User: The target is a DNA-binding transcriptional regulator of the ArsR family from Alphaproteobacteria.

Target sequence: MAERLSCETANLQARIDEASAFLKKLSNPDRLLICCALCDGERSVRELEDLLGIRQPGLSQQLAELREAGLVSARKAGKQVFYQLADPRVSRFISTMHDLFCS

Starting antibody Fv: VH: QITLKESGPTLVKPTQTLTLTCTFSGFSLSSNGMIPSWIRQPPGKALEWLALIYRFLKDSNNPSLKSRLTVTKDTSKNQVVLTMTNMDPVDTATYYCARAYGRYTLDYWGQGTLVTVSS VL: DIQMTQSPSSLSTSVGDRVTITCRASQGDDIEVAWYQQKPGKAPKLLIYETDKLHSGVASRFSGSGSGTDFTFTISSLQPEDVATYFCQQGQRLPLTFGQGTKLEIK

The two are predicted to dock like this:
């Protein structure tokens, strides 16, 4: 197991913990869908609500979870807030999940 | 250099199914932040949006055409396909593929293909 | 659905004149507008995105402004090559919707 991961034993535990935390954040269906949408570019909260059908306040709660985990970031432009992916592993993970479940 | 090119029949009889293909060059459909789109323009009339094809989500289709409209994506050929059933003379239009960059702004367009629906 | 209404529907003016075309959204408070130029037999060309940002390679005489539901497209000094139909488009809400167009001609 460790040799296929190409990690030292101490580094292996830290990487497993990091991967586990990443997976826990993306295991929620709404957070997963938000990340799928953001693979197509930045979106405002209203655009996400319209696209995904996730209603408030649940949408804002899930965006906060993703932002706190560093998976998305936000920018303000006038009265609007736009979200984008902040961790390059997210789009690769989504692509892999798509290949596994939608092929 | 990004280019888009529509291909398919230019004449279709009423009730037939139209299939159009858009081929992308200089850009991969597997890339983030890029959304293929189909738009049509009847002669002398305004543009009408048909579809947006997302990377991982179900596509968005114009609700006025929803039951007639299917879009598919083939990333290995870098192509998107529009299928439109039960064609009618009112569907006569120039059909464009385009790229929606980030936020549904259509920054690159194909040259378009005129599809005439007549007996 | 958000309808986009352009004014005027056609305009005839002289080389060097300032051209103003307006576009109004039927509803919304977070609308951003794109402006397109279309010459006969050609695909539309993006000029302005996000209401006031000039697309790459577009001449600086073109500009956009507006907020809320009211948007303006301006050509500061009309050139002969600017003869075309101009369209606004909102892309903040689906379905994507376009204005009916403004045909610009030179006297």
């Amino acid at each position: 197991m460790a040799e296929r991961l190409s990690c030292e034993t101490a580094n292996l535990q830290a990487r497993i913990d990091e991967a586990s935390a990443f997976l826990k954040k993306l295991s929620n269906p709404d957070r997963l869908l938000i990340c799928c949408a953001l693979c197509d570019g930045e979106r405002s909260v209203r655009e996400l609500e319209d696209l995904l059908g996730i209603r408030q306040p649940g949408l804002s709660q899930q965006l906060a979870e993703l932002r706190e985990a560093g998976l998305v970031s936000a920018r303000k432009a006038g009265k609007q807030v736009f979200y984008q992916l902040a961790d390059p592993r997210v789009s690769r993970f989504i692509s892999t999940m798509h290949d596994l479940f939608c092929s | 250099q990004i280019t888009l090119k529509e291909s398919g029949p230019t004449l279709v009889k009423p009730t037939q199914t139209l299939t159009l293909t858009c081929t992308f060059s200089g850009f991969s459909l597997s890339s983030n932040g890029m959304i293929p789109s189909w738009i049509r323009q009847p002669p002398g009339k305004a543009l009408e949006w048909l579809a947006l094809i997302y990377r991982f989500l179900k596509d968005s289709n114009n609700p006025s055409l929803k039951s007639r409209l299917t879009v598919t994506k083939d990333t290995s050929k870098n192509q998107v396909v529009l299928t439109m059933t039960n064609m009618d003379p009112v569907d006569t239009a120039t059909y464009y593929c385009a790229r929606a960059y980030g936020r549904y702004t259509l920054d690159y367009w194909g040259q378009g293909t005129l599809v005439t629906v007549s007996s | 659905d958000i309808q986009m209404t352009q004014s005027p529907s056609s305009l005839s003016t002289s080389v060097g004149d300032r051209v103003t075309i307006t576009c109004r959204a039927s509803q919304g408070d977070d609308i951003e507008v794109a402006w397109y130029q279309q010459k006969p037999g050609k695909a539309p060309k993006l000029l302005i995105y996000e209401t006031d940002k000039l697309h790459s390679g577009v001449a600086s005489r073109f500009s956009g402004s507006g907020s809320g539901t009211d948007f303006t497209f301006t050509i500061s000094s009309l050139q002969p090559e600017d003869v075309a139909t101009y369209f606004c488009q909102q892309g903040q809400r689906l379905p994507l919707t376009f204005g009916q167009g403004t045909k610009l001609e030179i006297k």

Expert: All structures and outcomes here are computed predictions rather than measurements, so real binding may differ.

User: I number each chain sequentially, marking the antibody's heavy and light chains H: and L: and leaving target residues bare. What does H:F56S/H:G102N do?

Expert: H:F56, in CDR-H2, nestles against C36, C39, I94, S95 and H98, while the backbone of H:G102, in CDR-H3, hydrogen-bonds to R43. The candidate ranks worse than the starting design. The serine finds no lasting partner, the asparagine only grazes R43 and E47, and the antibody shifts, losing its CDR-H1 bonds to C39 and S91. Removing a ring from a largely nonpolar patch is a plausible cause, but the two substitutions are not separated.

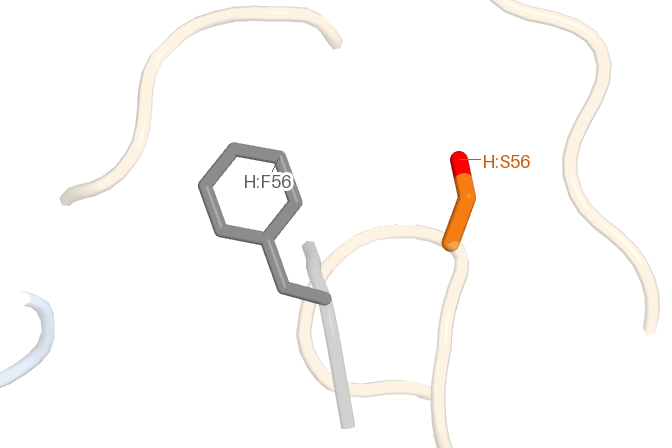
H:F56S, with the old binder laid onto the new pose, the old side chain gray and the new one orange; target residues, blue in close-ups, are too distant to appear. Throughout, dashed lines are the polar contacts of just the one model drawn; the text goes by what most predictions agree on, which may be fewer bonds.

User: What about H:G33D/H:R55Y?

Expert: H:G33, in CDR-H1, bonds backbone to backbone with C39, and the backbone of H:R55, in CDR-H2, bonds to D40. This pair ranks far worse. The antibody cannot be placed reliably, so there are no new contacts to interpret. Either substitution might disrupt the close approach that backbone bonds require.

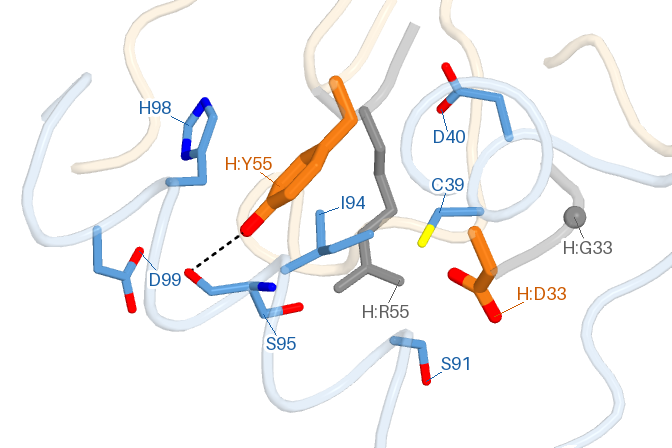
H:G33D/H:R55Y, with target residues including C39, D40 and S95.

User: And H:G102S?

Expert: The glycine offers only its backbone bond to R43. Serine ranks better, and this candidate becomes the incumbent. H:S102 hydrogen-bonds to E42, although H:Y104 loses touch with R43 and L:R93 stops resting on R46. A small hydrogen-bond donor probably suits the acidic E42.

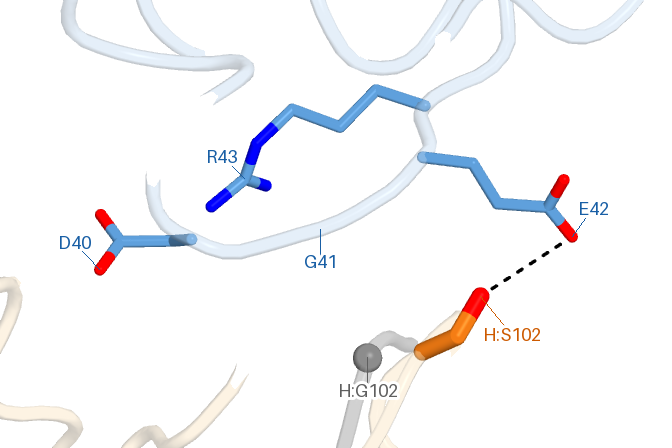
H:G102S beside D40, G41, E42 and R43.

User: With H:S102 carried forward, how does L:Q92Y fare?

Expert: L:Q92, in CDR-L3, only skims E47, D50 and Q80. The candidate ranks about level with the incumbent and is not kept. The tyrosine lies against R46 and bonds to it through its backbone, L:R93 forms a salt bridge with D50, and L:D30 bonds to the backbone of K79. These added contacts bring no evident advantage.

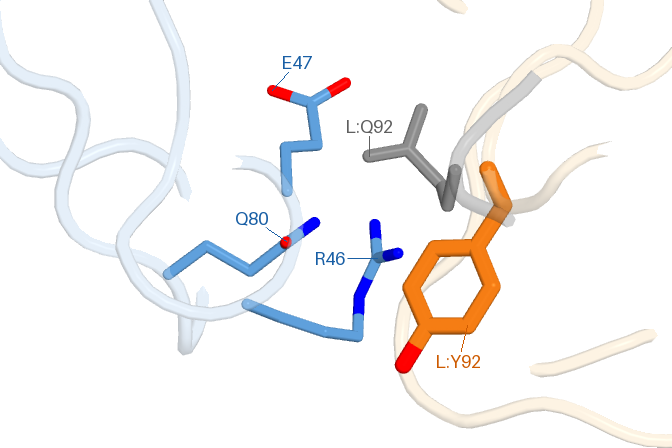
L:Q92Y with R46, E47 and Q80.

User: What happens with H:R103M/L:Q92Y?

Expert: H:R103, in CDR-H3, leans on F82 near the similarly positive R75, and L:Q92 has only its glancing contacts. The combination is inferior by the score. Methionine touches F82 and E47, with a backbone bond to the latter, the tyrosine meets R46, and H:L57 loses L52. Since L:Q92Y alone is neutral, losing the arginine is the likelier cause, even though that removes an apparent charge repulsion.

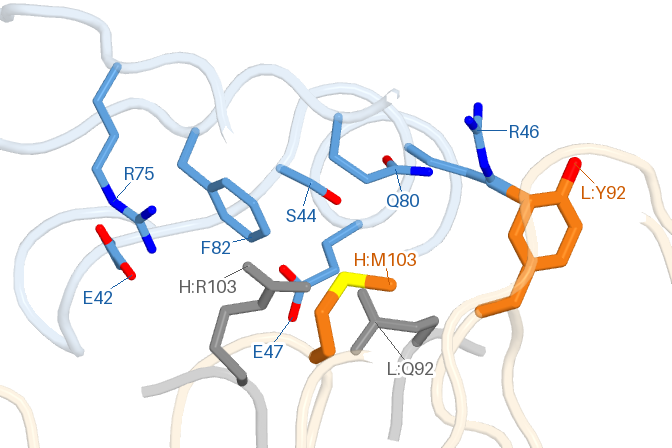
H:R103M/L:Q92Y, with target residues including R46, E47, R75 and F82.

User: How about H:R103Y on its own?

Expert: It replaces the same arginine beside F82 and R75, and it also ranks worse. The tyrosine sits against Q80 and F82, and its backbone bonds to E47. The contacts do not explain the drop, though a positive charge may be useful near the acidic E42 and E47.

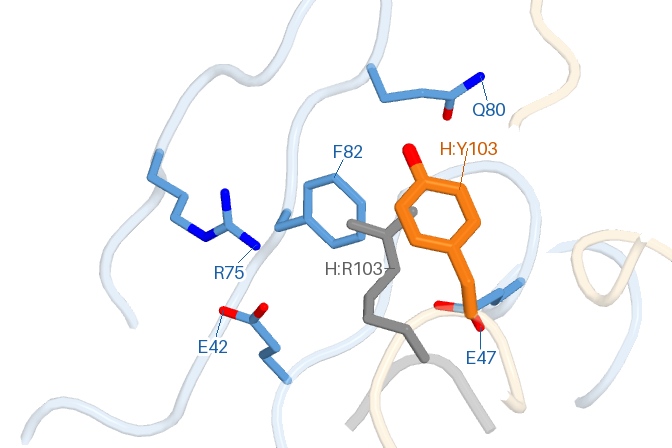
H:R103Y among E42, E47, R75, Q80 and F82.

User: What does H:L57Y do?

Expert: H:L57, in CDR-H2, fits against a hydrophobic helical patch of C36, A37, L51 and L52. Tyrosine ranks far worse. It keeps L51 and L52, reaches L33 and bonds to the backbone of L51, but leaves C36 and A37, while H:N32 loses its bond to S91. The longer, polar-tipped ring probably cannot settle where leucine does.

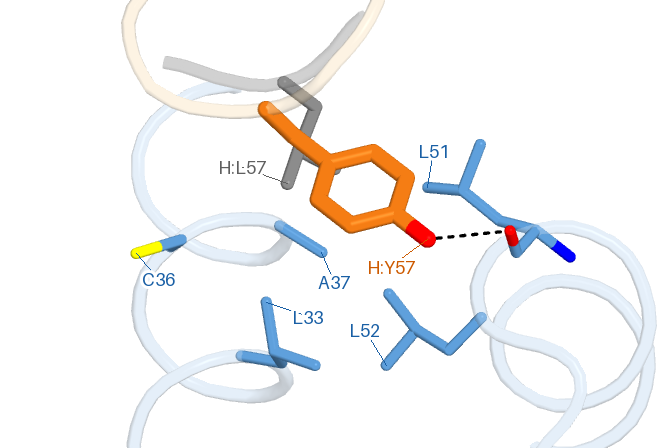
H:L57Y with L33, C36, A37, L51 and L52.

User: And H:Y54Q, in the same loop?

Expert: H:Y54 rests against D40 and L51. By the score, glutamine is inferior. It trades those contacts for a hydrogen bond to R43, and H:Y104 now touches E47. A flexible amide seems a poor replacement for the broad surface of the ring.

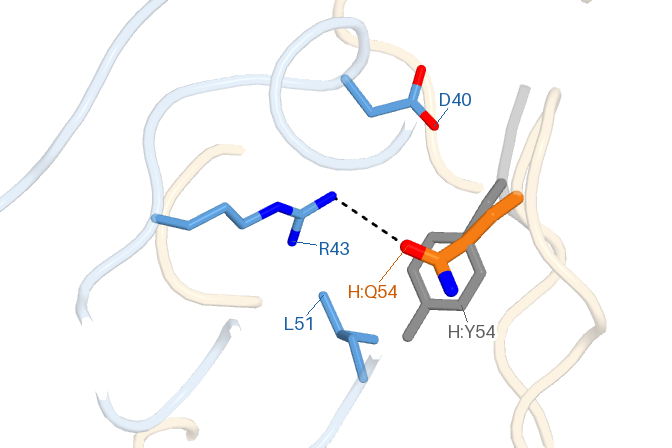
H:Y54Q near D40, R43 and L51.

User: What comes of H:Y54N/L:R93Y?

Expert: H:Y54 covers D40 and L51, while L:R93, in CDR-L3, sits near the like charge of R46. This candidate ranks far worse, and the prediction yields no trustworthy arrangement of the complex. Losing the H:Y54 ring may contribute, as the glutamine result suggests, but the share of L:R93Y is unknown.

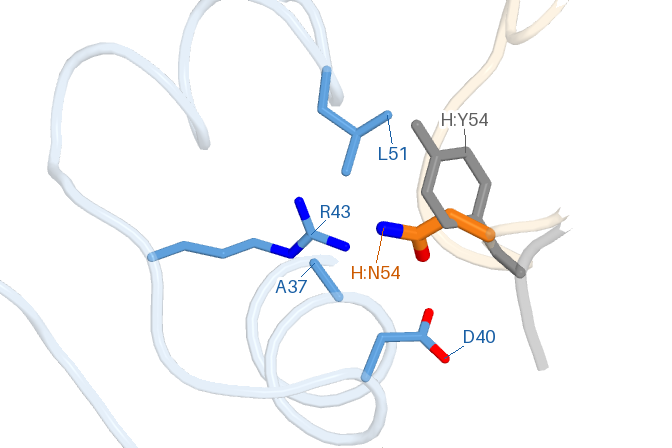
H:Y54N, with the variant laid onto the earlier design's pose, near A37, D40, R43 and L51.

User: How does H:N32F compare?

Expert: H:N32, in CDR-H1, hydrogen-bonds to S91. Phenylalanine ranks worse than the incumbent. Its ring lies against C39 and G41 and has no polar group for the S91 hydroxyl. This position probably accommodates a small polar residue more easily than a bulky hydrophobic one.

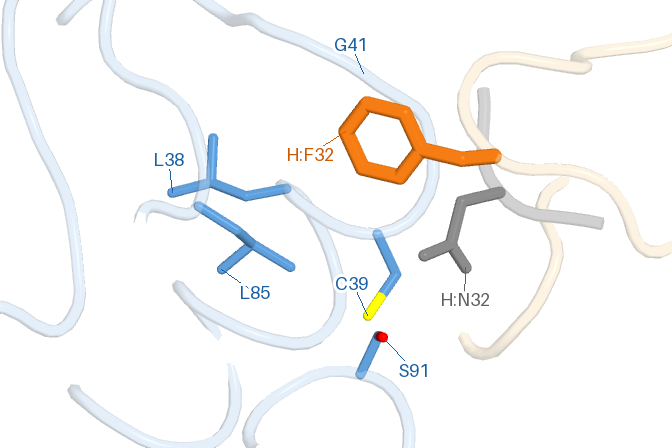
H:N32F with L38, C39, G41, L85 and S91.

User: What about H:Y54K?

Expert: Here lysine replaces the ring lying on D40 and L51. The result is inferior by the score. Lysine merely brushes both residues, forming no salt bridge with D40, and H:L57 slips off L52. As with glutamine, the likely cost is lost aromatic packing, which a complementary charge does not repay.

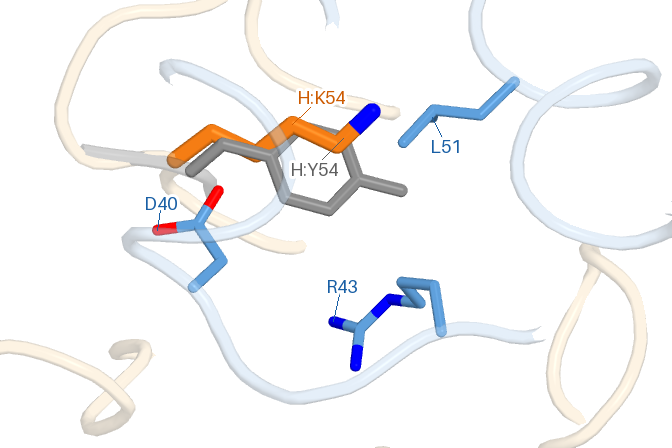
H:Y54K beside D40, R43 and L51.

User: And H:S102R/L:R93P?

Expert: H:S102 hydrogen-bonds to E42, and L:R93 lies close to R46. The ranking is essentially unchanged, so the incumbent stays. The new arginine forms a salt bridge with E42 but also approaches the positive R75, while the proline hardly reaches D50. Attraction and repulsion may cancel, or the two substitutions may offset each other.

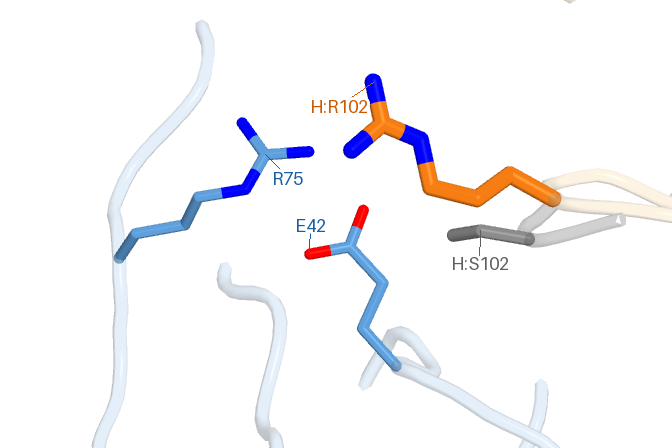
H:S102R with E42 and R75.

User: Where does H:N32D/L:Q92Y land?

Expert: H:N32 bonds to S91, and L:Q92 lightly touches E47, D50 and Q80. The candidate roughly ties with the incumbent and is set aside. Aspartate preserves the S91 bond, the tyrosine again engages R46, and L:R93 pairs with D50. Aspartate is probably tolerated because it resembles asparagine in size and also accepts hydrogen bonds.

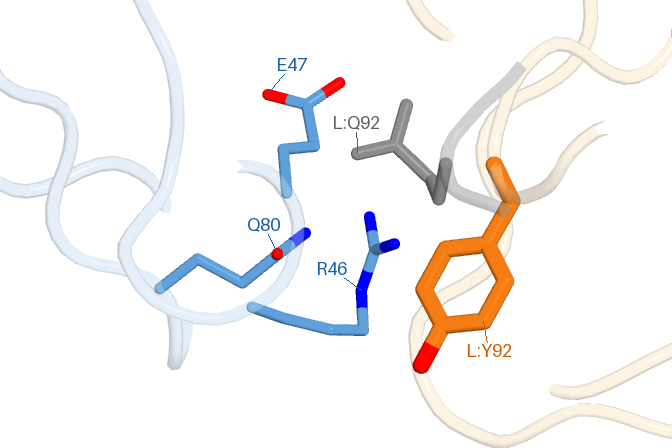
L:Q92Y next to R46, E47 and Q80.

User: What does H:M34G/L:Q92Y do?

Expert: H:M34, in CDR-H1, has only marginal contact with D40, as L:Q92 has with E47, D50 and Q80. This pair is superior by the score and becomes the incumbent. The tyrosine lies along R46 with a backbone bond to it, and L:R93 bridges to D50. The glycine still scarcely meets D40, but H:R55 now presses against that residue, while the bonds from H:N32 to S91 and H:G33 to C39 disappear. Because L:Q92Y alone is neutral, H:M34G appears to make the difference, perhaps by letting the loop relax. Whether it would help without the tyrosine is unknown.

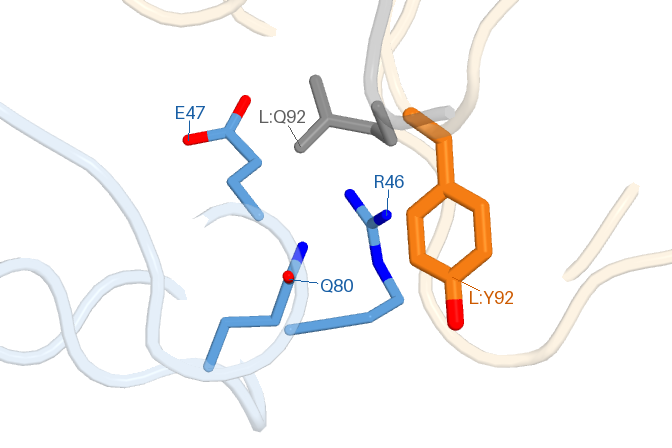
L:Q92Y alongside R46, E47 and Q80.

User: With both carried forward, what about H:G33P?

Expert: H:G33 now has no persistent contact with the target. Proline ranks about the same and is not adopted. It grazes C39, D40 and G41, and H:G34 gains a backbone-to-backbone bond with D40, while H:R55 no longer presses on that residue. The gain and loss may simply balance.

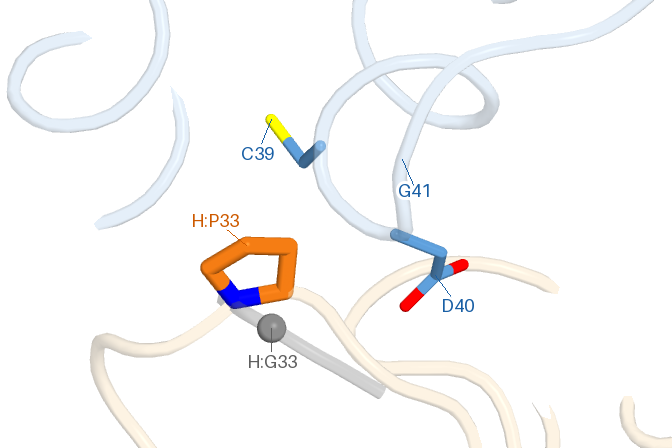
H:G33P near C39, D40 and G41.

User: And H:D59N?

Expert: H:D59, in CDR-H2, has no stable partner on the target. Asparagine ranks better, making this the new incumbent. It has no stable partner either, though L:Y92 gains a hydrogen bond to R46. Local contacts do not explain the improvement, but removing a negative charge could alter the loop or ease the approach to a surface with several acidic residues.

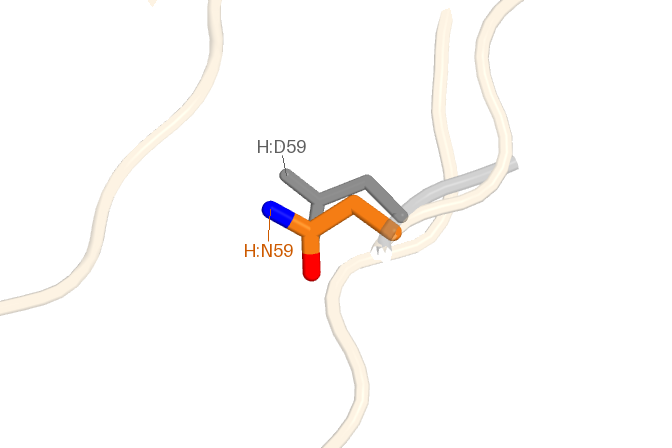
H:D59N, with no target residue close enough to be drawn.

User: Which design is best overall, and what does this target want from a binder?

Expert: The best carries H:M34G/H:D59N/H:G102S/L:Q92Y. It ranks far better than the start, and its interface is predicted with confidence.

Its sequence: VH: QITLKESGPTLVKPTQTLTLTCTFSGFSLSSNGGIPSWIRQPPGKALEWLALIYRFLKNSNNPSLKSRLTVTKDTSKNQVVLTMTNMDPVDTATYYCARAYSRYTLDYWGQGTLVTVSS VL: DIQMTQSPSSLSTSVGDRVTITCRASQGDDIEVAWYQQKPGKAPKLLIYETDKLHSGVASRFSGSGSGTDFTFTISSLQPEDVATYFCQQGYRLPLTFGQGTKLEIK

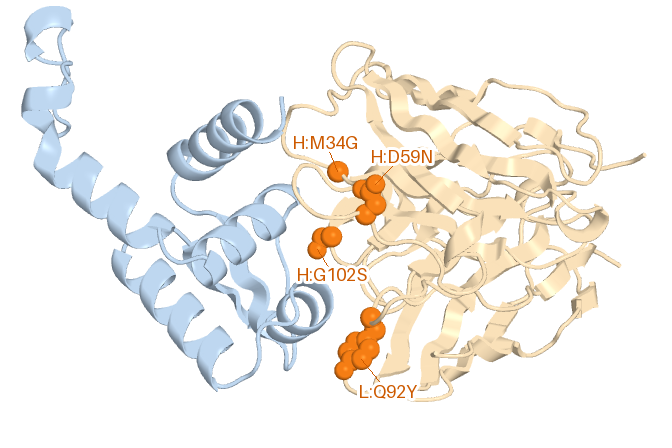
The whole final complex, with the target pale blue, the binder pale orange and the side chains that differ from the start as orange spheres.

The predictions favor a hydrophobic anchor in CDR-H2: an aromatic H:Y54 over D40 and L51, a compact aliphatic H:L57 against C36, A37, L51 and L52, and probably the H:F56 ring against C36, C39, I94, S95 and H98. Beside them, H:I35 and H:R55 contact D40, and H:R55 also bonds to S95.

On the charged surface, they favor a hydrogen-bond donor such as H:S102 for E42, along with H:R103, which in this design forms a salt bridge with E42 while resting on F82. H:Y104 bonds to R43. In the light chain, L:Y92 engages R46, L:R93 pairs with D50, and L:D30 meets K79 and Q80. Glycine at H:34, at least alongside L:Y92, and a neutral amide at H:59 are preferred despite little or no direct contact.

The predictions disfavor trading the H:Y54 ring for a flexible polar or charged side chain, putting a bulky ring at H:57 or H:32, and replacing H:R103 with an uncharged residue merely because R75 is near.